How does a small helical protein get a grip on a surface made partly of strands and partly of a proline-rich tail? That was the chemical problem at this site on a GFA family protein from Myxococcota. Strands offer side chains to pack against, while prolines and glycines offer little beyond flat rings and exposed backbone. All structures and outcomes here were computed, so read every effect on binding as a prediction from a model.

The target sequence: MSMTGSCLCGAVRYEVTQDPVWAHNCHCSRCRKTRGSAFASNLFVAGDGVRFLQGEDQLQSYKPADAERFTHVFCRHCGSTMPWRDERRGMVVVPMGSLDDDPGITPRANIFVESKAPWFMITDDLPQTEGAPGSLRPPPG

The starting binder, 66 residues long: DEAREEFEKEKQNLARMARAYGKDPGKRFEIAYQIFLAANGFRKVIAEEGLSPAEFVELMEKRLFN

Predicted structure:
């Protein structure tokens, strides 16, 4: 079913219109700084599976100069991080903390733990990767 | 045509990885992540087969990790 999310002040509201395909906890410095937290729980929805119900014109963005895929999108009134599009992969990233409904999946890993906040201890049993996952290759032949 | 050929090749690569590495929990996670990337990257071809990306992920994980 569809699920919705919103910013803190309520000016921005969105609907997730396709079932999510992946979620993980990212410990990279960009996620930590943009969320003001130890990590970001990100939900991934294929294609253009997010629709803004109101307040899309209240969004502001910042793209770091060295970022290939990352863009910080947020409500300009309250600062809440809002969904953003990874243009290279053609998918939408949803900040799970902004969801008002249960997405029905949970994070499957902690990634970029090489950048983990030194004051935070990971206590779950999820797989951890130092950086981005996805380097495994099929065997020869 | 070309996209479908690449999709079939990717499915074969995922299957080879699952056979070789799928019993290792850490490598199983890596394979699951690549299934997710494929679900997004080949979403047009997947849709032509009548599946959503989430349905494709569920089907592939069930098929490869059983």
């Amino acid at each position: 079913m569809s699920m919705t999310g919103s910013c803190l002040c309520g000016a921005v509201r969105y609907e997730v219109t396709q079932d999510p395909v992946w979620a993980h906890n990212c410990h990279c410095s960009r996620c930590r700084k943009t969320r003001g937290s130890a990590f970001a729980s990100n939900l991934f929805v294929a294609g253009d599976g997010v629709r803004f119900l109101q307040g899309e014109d209240q969004l502001q963005s910042y793209k770091p100069a060295d970022a290939e895929r990352f863009t910080h999108v947020f409500c300009r009134h309250c600062g809440s991080t809002m969904p953003w599009r990874d243009e290279r992969r053609g998918m939408v990233v949803v900040p799970m903390g902004s969801l008002d409904d249960d997405p029905g999946i949970t994070p499957r890993a902690n990634i970029f733990v090489e950048s983990k906040a030194p004051w935070f201890m990971i206590t779950d049993d999820l797989p951890q990767t130092e950086g981005a996952p996805g380097s495994l290759r099929p065997p020869p032949g | 045509d070309e996209a479908r050929e690449e999709f079939e090749k990717e499915k074969q690569n995922l299957a080879r990885m699952a056979r070789a590495y799928g019993k290792d929990p850490g490598k199983r996670f890596e394979i699951a992540y690549q299934i997710f990337l494929a679900a997004n990257g080949f979403r047009k071809v997947i849709a032509e087969e009548g599946l959503s990306p989430a349905e494709f992920v569920e089907l592939m994980e069930k098929r490869l990790f059983n």

The binder's first helix lay against the target's tail, around L136 to P139. Its second ran from that tail across target W22 and M91, and its third reached target D19, A46 and R108. Every mutation was made in the binder, and each variant was compared with the current lead, initially this starting design.

We begin with E30D+L37M, which was predicted to be beneficial and became the current lead. Binder E30 had hydrogen-bonded to the backbone of target G134 and S135. The shorter aspartate kept those bonds and added the backbone of L136, trading packing on P133 for G134. Nearby, M37 settled against target R89, which leucine had only grazed. A closer fit at either position could explain the gain.

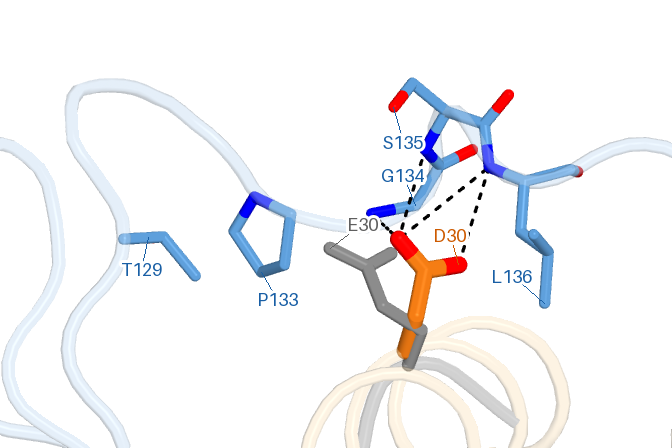
E30D beside target P133, G134, S135 and L136, with the old side chain gray, the new one orange and target residues blue. Each close-up shows one of several predicted models, with close polar atoms joined by dashes; only those that persist from model to model count as bonds in the text.

E8R+F29M+E58A was also predicted to be beneficial, and all three mutations were carried forward. Binder positions 8 and 58 had no lasting contact with the target before or after. In the second helix, M29 kept phenylalanine's packing on target W22, A109, P127 and P133 but let go of T129. A flexible chain may suit that patch, although the more positive overall charge could also have mattered.

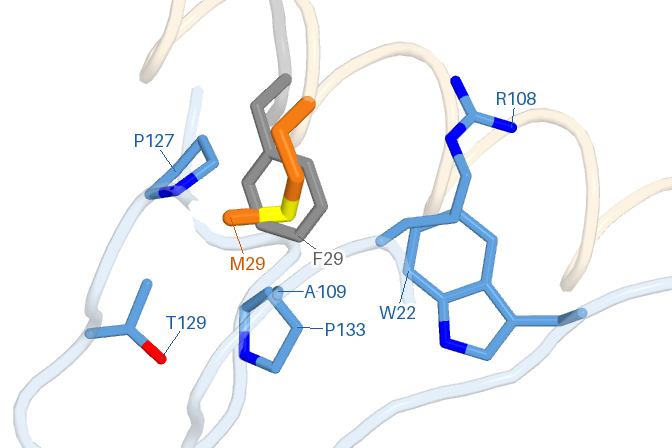
F29M among target W22, A109, P127, T129 and P133.

For N13D+M17I+K27H, the prediction was deleterious, and the variant was set aside. Each new side chain kept its predecessor's partners on the target's tail. The losses came in other binder residues: Y21 left target P139, I31 left L136, and Y33 left G134. That suggests the tail sat less snugly overall.

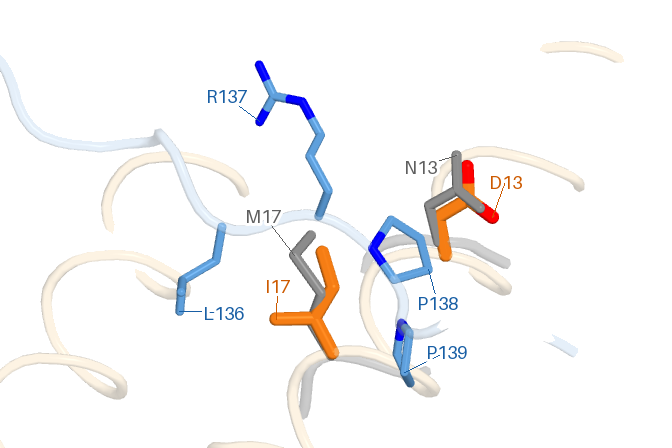
M17I and N13D against target L136, R137, P138 and P139.

M17R+E61K was predicted to be strongly deleterious. Binder M17 had lain along target L136, R137 and P138, and E61 had formed a salt bridge with target R108. No reliable bound arrangement emerged, so the new contacts are unknown. Both mutations put positive charge where an arginine had been a partner, making repulsion a plausible cause.

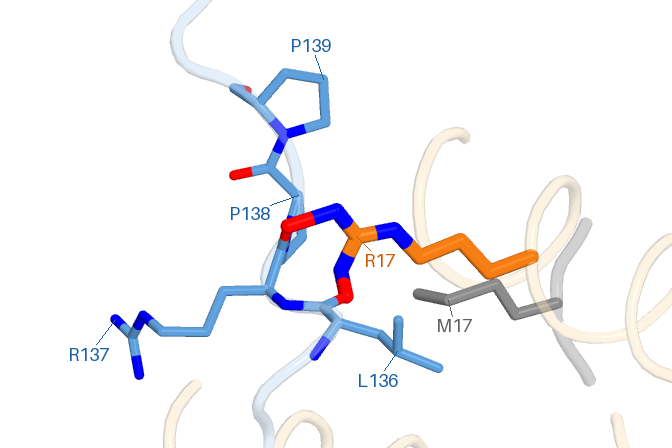
M17R and target residues L136 to P139.

A strongly deleterious prediction also followed Y33R+A54V. In the second helix, R33 still packed on target W22 and P133 but lost tyrosine's contact with G134. In the third, V54 added target V21 to alanine's contact with D19. Losing the flat ring may have hurt, or valine may have crowded its neighbors.

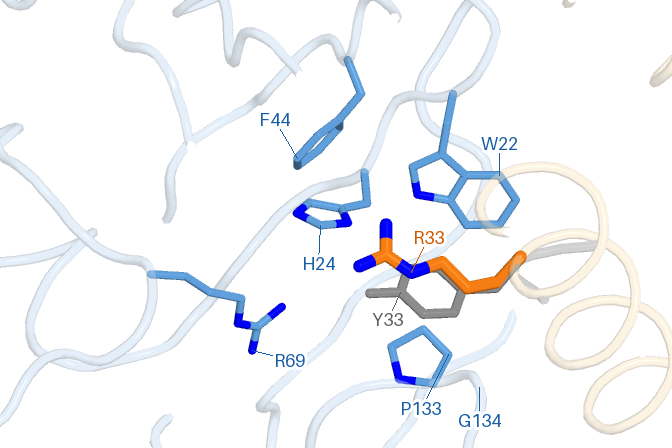
Y33R near target W22, P133 and G134.

Next came G26V+F36M, predicted to be beneficial and adopted into the current lead. Binder V26 only brushed target P127, Q128 and T129, where glycine had brushed P127. M36 gave up phenylalanine's contact with target F44 while holding V21, W22 and M91. Meanwhile, binder N40 recovered contacts seen in the starting design, packing on target A46 and bonding to the G47 backbone. Perhaps the slimmer methionine let the helix seat better, though valine's share cannot be separated.

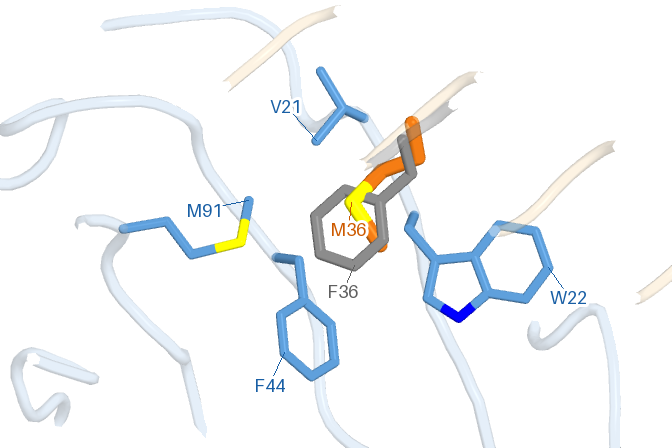
F36M against target V21, W22, F44 and M91.

Y33L+Q34I was predicted to be deleterious. In the current lead, Y33 hydrogen-bonded to target R89, and Q34 to the backbone of G134 and L136. The aliphatic replacements still packed against the target but could make none of those bonds. Binder D30 also lost its bond to target L136, and M37 came off R89. Exposed backbone appears to need polar partners here.

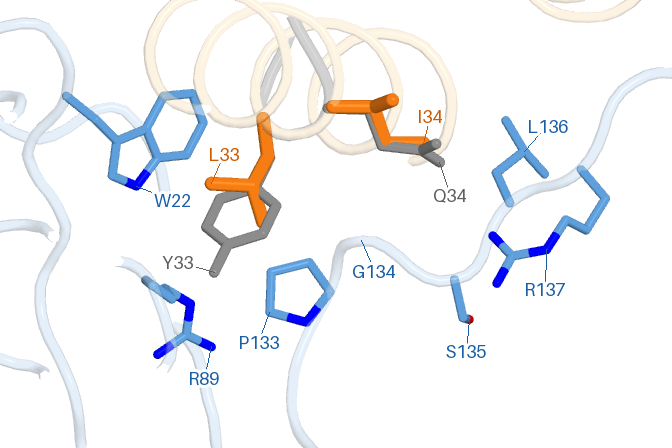
Y33L and Q34I with target W22, R89, P133, G134 and L136.

The models predicted M17V+M36E+E61D to be strongly deleterious. Binder V17 kept methionine's partners, but E36 held only target W22, abandoning V21 and M91, and D61 no longer paired with target R108. A carboxylate on a hydrophobic patch and a broken salt bridge were both likely costs.

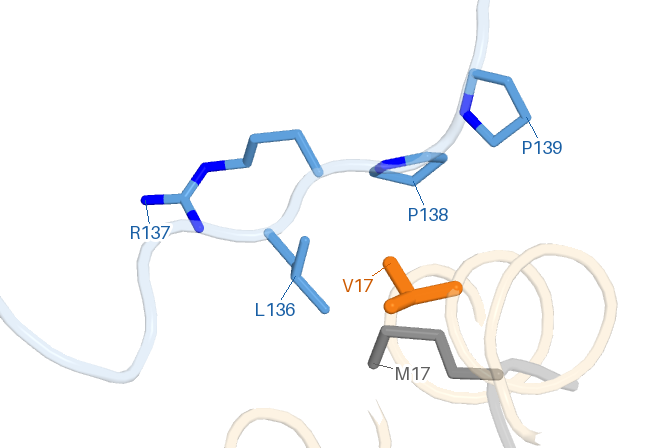
M17V alongside target L136, R137, P138 and P139.

G22A+V26G+A54P came out as deleterious in the prediction. Binder position 22, in a loop, stayed clear of the target, and G26 went back to grazing only target P127. P54 touched target V21 as well as D19. These small contact changes do not readily explain the result.

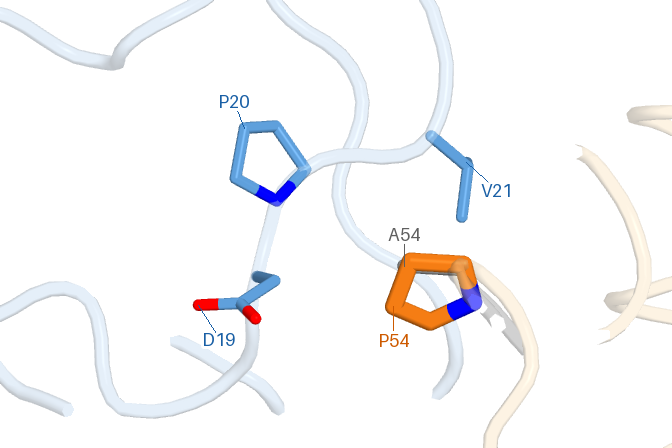
A54P next to target D19, P20 and V21.

With V26F+A32L+P53Q, the predicted effect was strongly deleterious. Binder F26 now packed on target T129, and Q53 kept proline's contact with A46, but L32 barely reached W22, on which alanine had rested. Binder N40 lost its hold on target A46 and G47, and binder R43 left G47. The added bulk may have lifted the second helix.

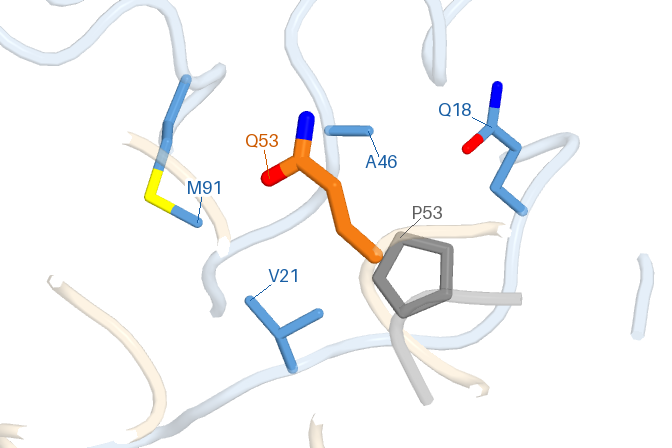
P53Q near target Q18, V21, A46 and M91.

D30E+M36W+M37S was likewise predicted to be strongly deleterious. Binder E30 retained a backbone bond only to target G134, and S37 fell away from R89. W36 reached target F44, as phenylalanine once had, while binder N40 again lost A46 and G47, and Q34 lost its bond to G134. A large ring at 36 may have displaced the helix, but the other mutations removed contacts too.

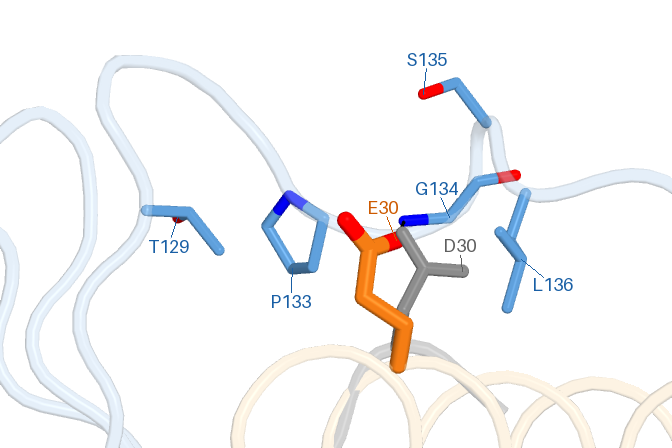
D30E beside target P133, G134, S135 and L136.

The prediction for M17L+Y33Q was deleterious. Binder L17 preserved methionine's partners on the tail. Q33 stayed on target W22 and P133 but lost G134 and the bond to R89, and binder V57 slipped off target V21. Polarity alone apparently could not stand in for tyrosine's ring and hydroxyl, though leucine may have contributed.

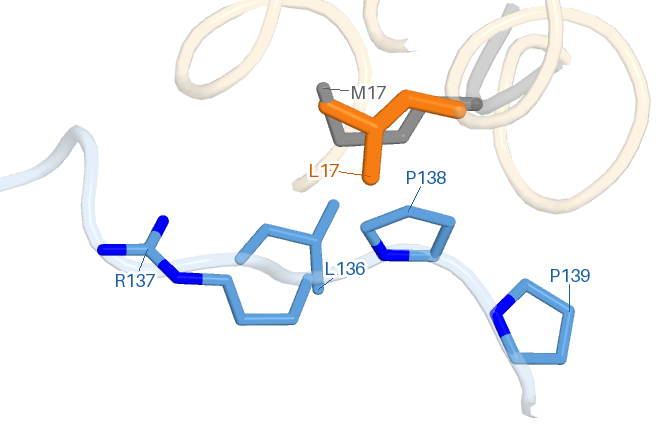
M17L against target residues L136 to P139.

Y21L+I31K+P53F was predicted to be strongly deleterious. Binder Y21 and I31 had both packed on target L136, with Y21 also covering P139, while P53 had rested on A46. The modeling could not place this variant with confidence. A charge beside L136, less cover for the tail or crowding at A46 might each be responsible.

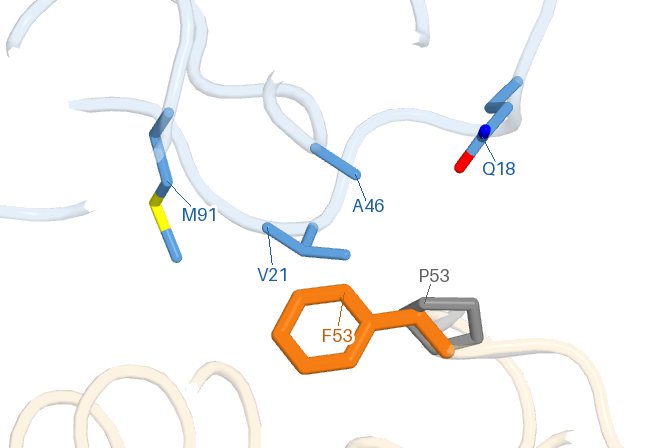
P53F and target Q18, V21, A46 and M91.

R16Q+A32G was predicted to be neutral, so the current lead stayed in place. Binder Q16 still packed on target P138 but lost arginine's bond to the P139 backbone, and G32 barely met target W22. Neither weakened contact seems essential, unless the two mutations offset each other.

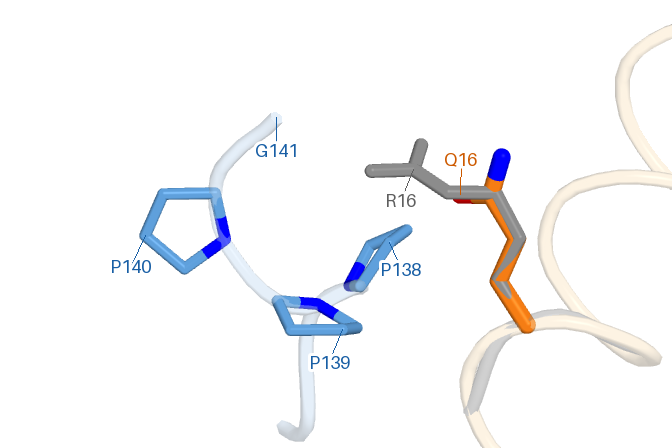
R16Q by target P138, P139, P140 and G141.

M29S+M36V+E61M drew a deleterious prediction. Binder S29 kept only target P127, losing W22, A109 and P133. V36 no longer reached target M91, although binder M37 picked it up, and M61 could not replace the salt bridge to target R108. The shorter side chains probably left the hydrophobic surface underfilled.

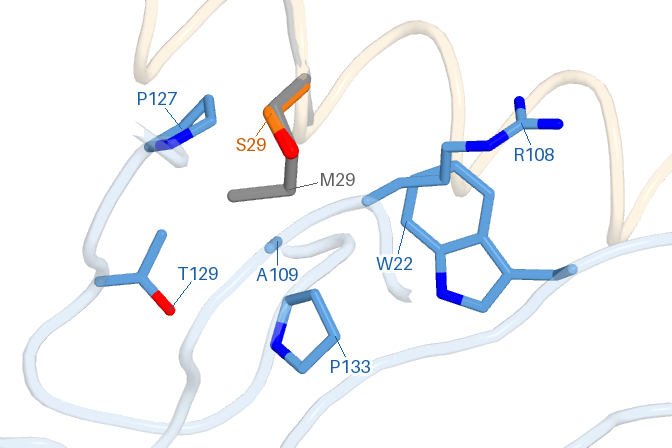
M29S among target W22, A109, P127 and P133.

Then K27F+A54D+E61D was predicted to be strongly deleterious. Binder K27 had packed on target L136, A54 on D19, and E61 had paired with R108. With no dependable model of the complex, we can only infer that an aspartate facing D19 was repelled and that the shorter acid at 61 again fell short.

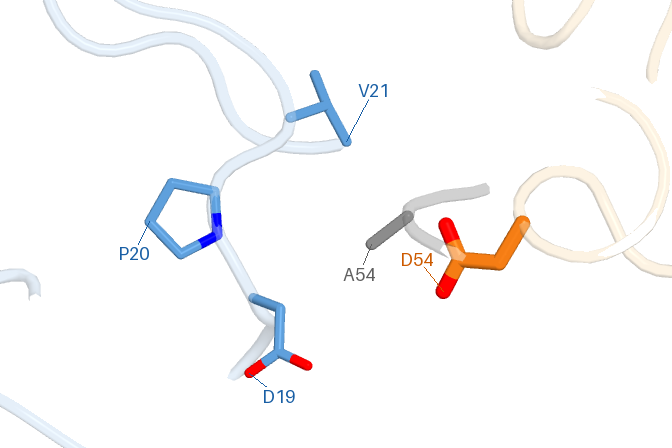
A54D and target D19, P20 and V21.

For N13D+M29F+M36F, the predicted outcome was strongly deleterious. Binder D13 still packed on target P138. F29 added target R108, I111 and T129 to methionine's partners, and F36 regained F44. Touching more of the target evidently did not ensure a better prediction. The rigid rings may have fitted less well, but N13D, present in an earlier deleterious variant, could share the blame.

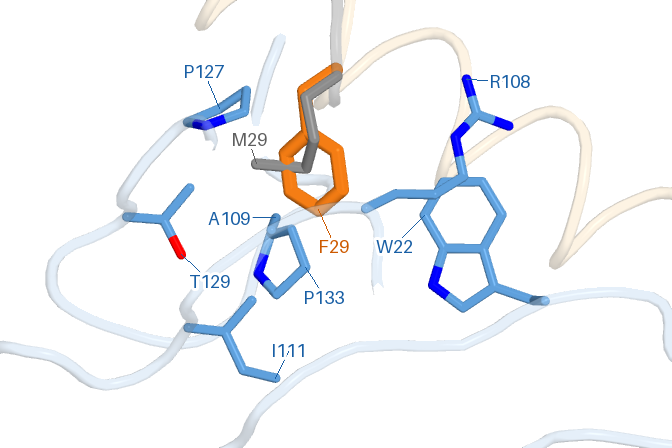
M29F among target W22, R108, A109, I111, P127, T129 and P133.

The best design overall was therefore the one reached with G26V+F36M, carrying E8R+G26V+F29M+E30D+L37M+F36M+E58A in all. It was predicted to be much better than the start, with a confidently modeled interface.

Its sequence: DEAREEFRKEKQNLARMARAYGKDPVKRMDIAYQIMMAANGFRKVIAEEGLSPAEFVALMEKRLFN

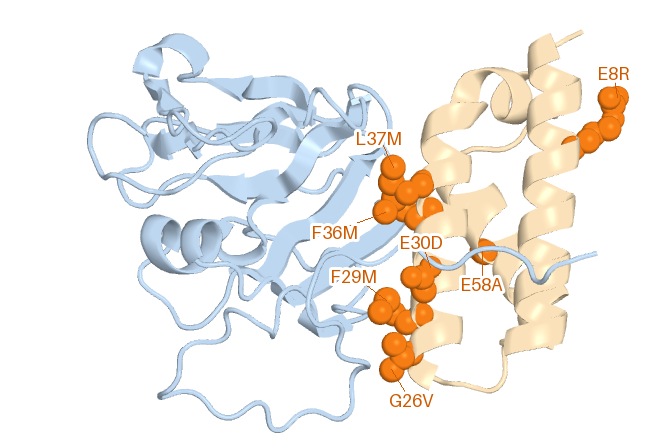
The whole final complex, with the target pale blue, the binder pale orange and side chains that differ from the start as orange spheres.

So what does this target want? Mutations always came in groups, so preferences at single positions remain inferences. The predictions favor a second helix that carries the interface, with flexible hydrophobic methionines at binder positions 29 and 36 around target W22, and another at 37 against R89. They favor polar partners for the tail's backbone, namely a short acid at 30 and glutamine at 34, with tyrosine at 33 to combine packing and hydrogen bonding. Binder N40 anchored that helix near target A46 and G47.

Around this core, the predictions favor keeping binder M17, Y21 and I31 against target L136, compact residues at 32, 53 and 54, and glutamate at 61, long enough to reach target R108. They disfavor aromatic bulk or much shorter side chains at 29 and 36, charge on the hydrophobic patches, and like charges facing target D19, R108 or R137.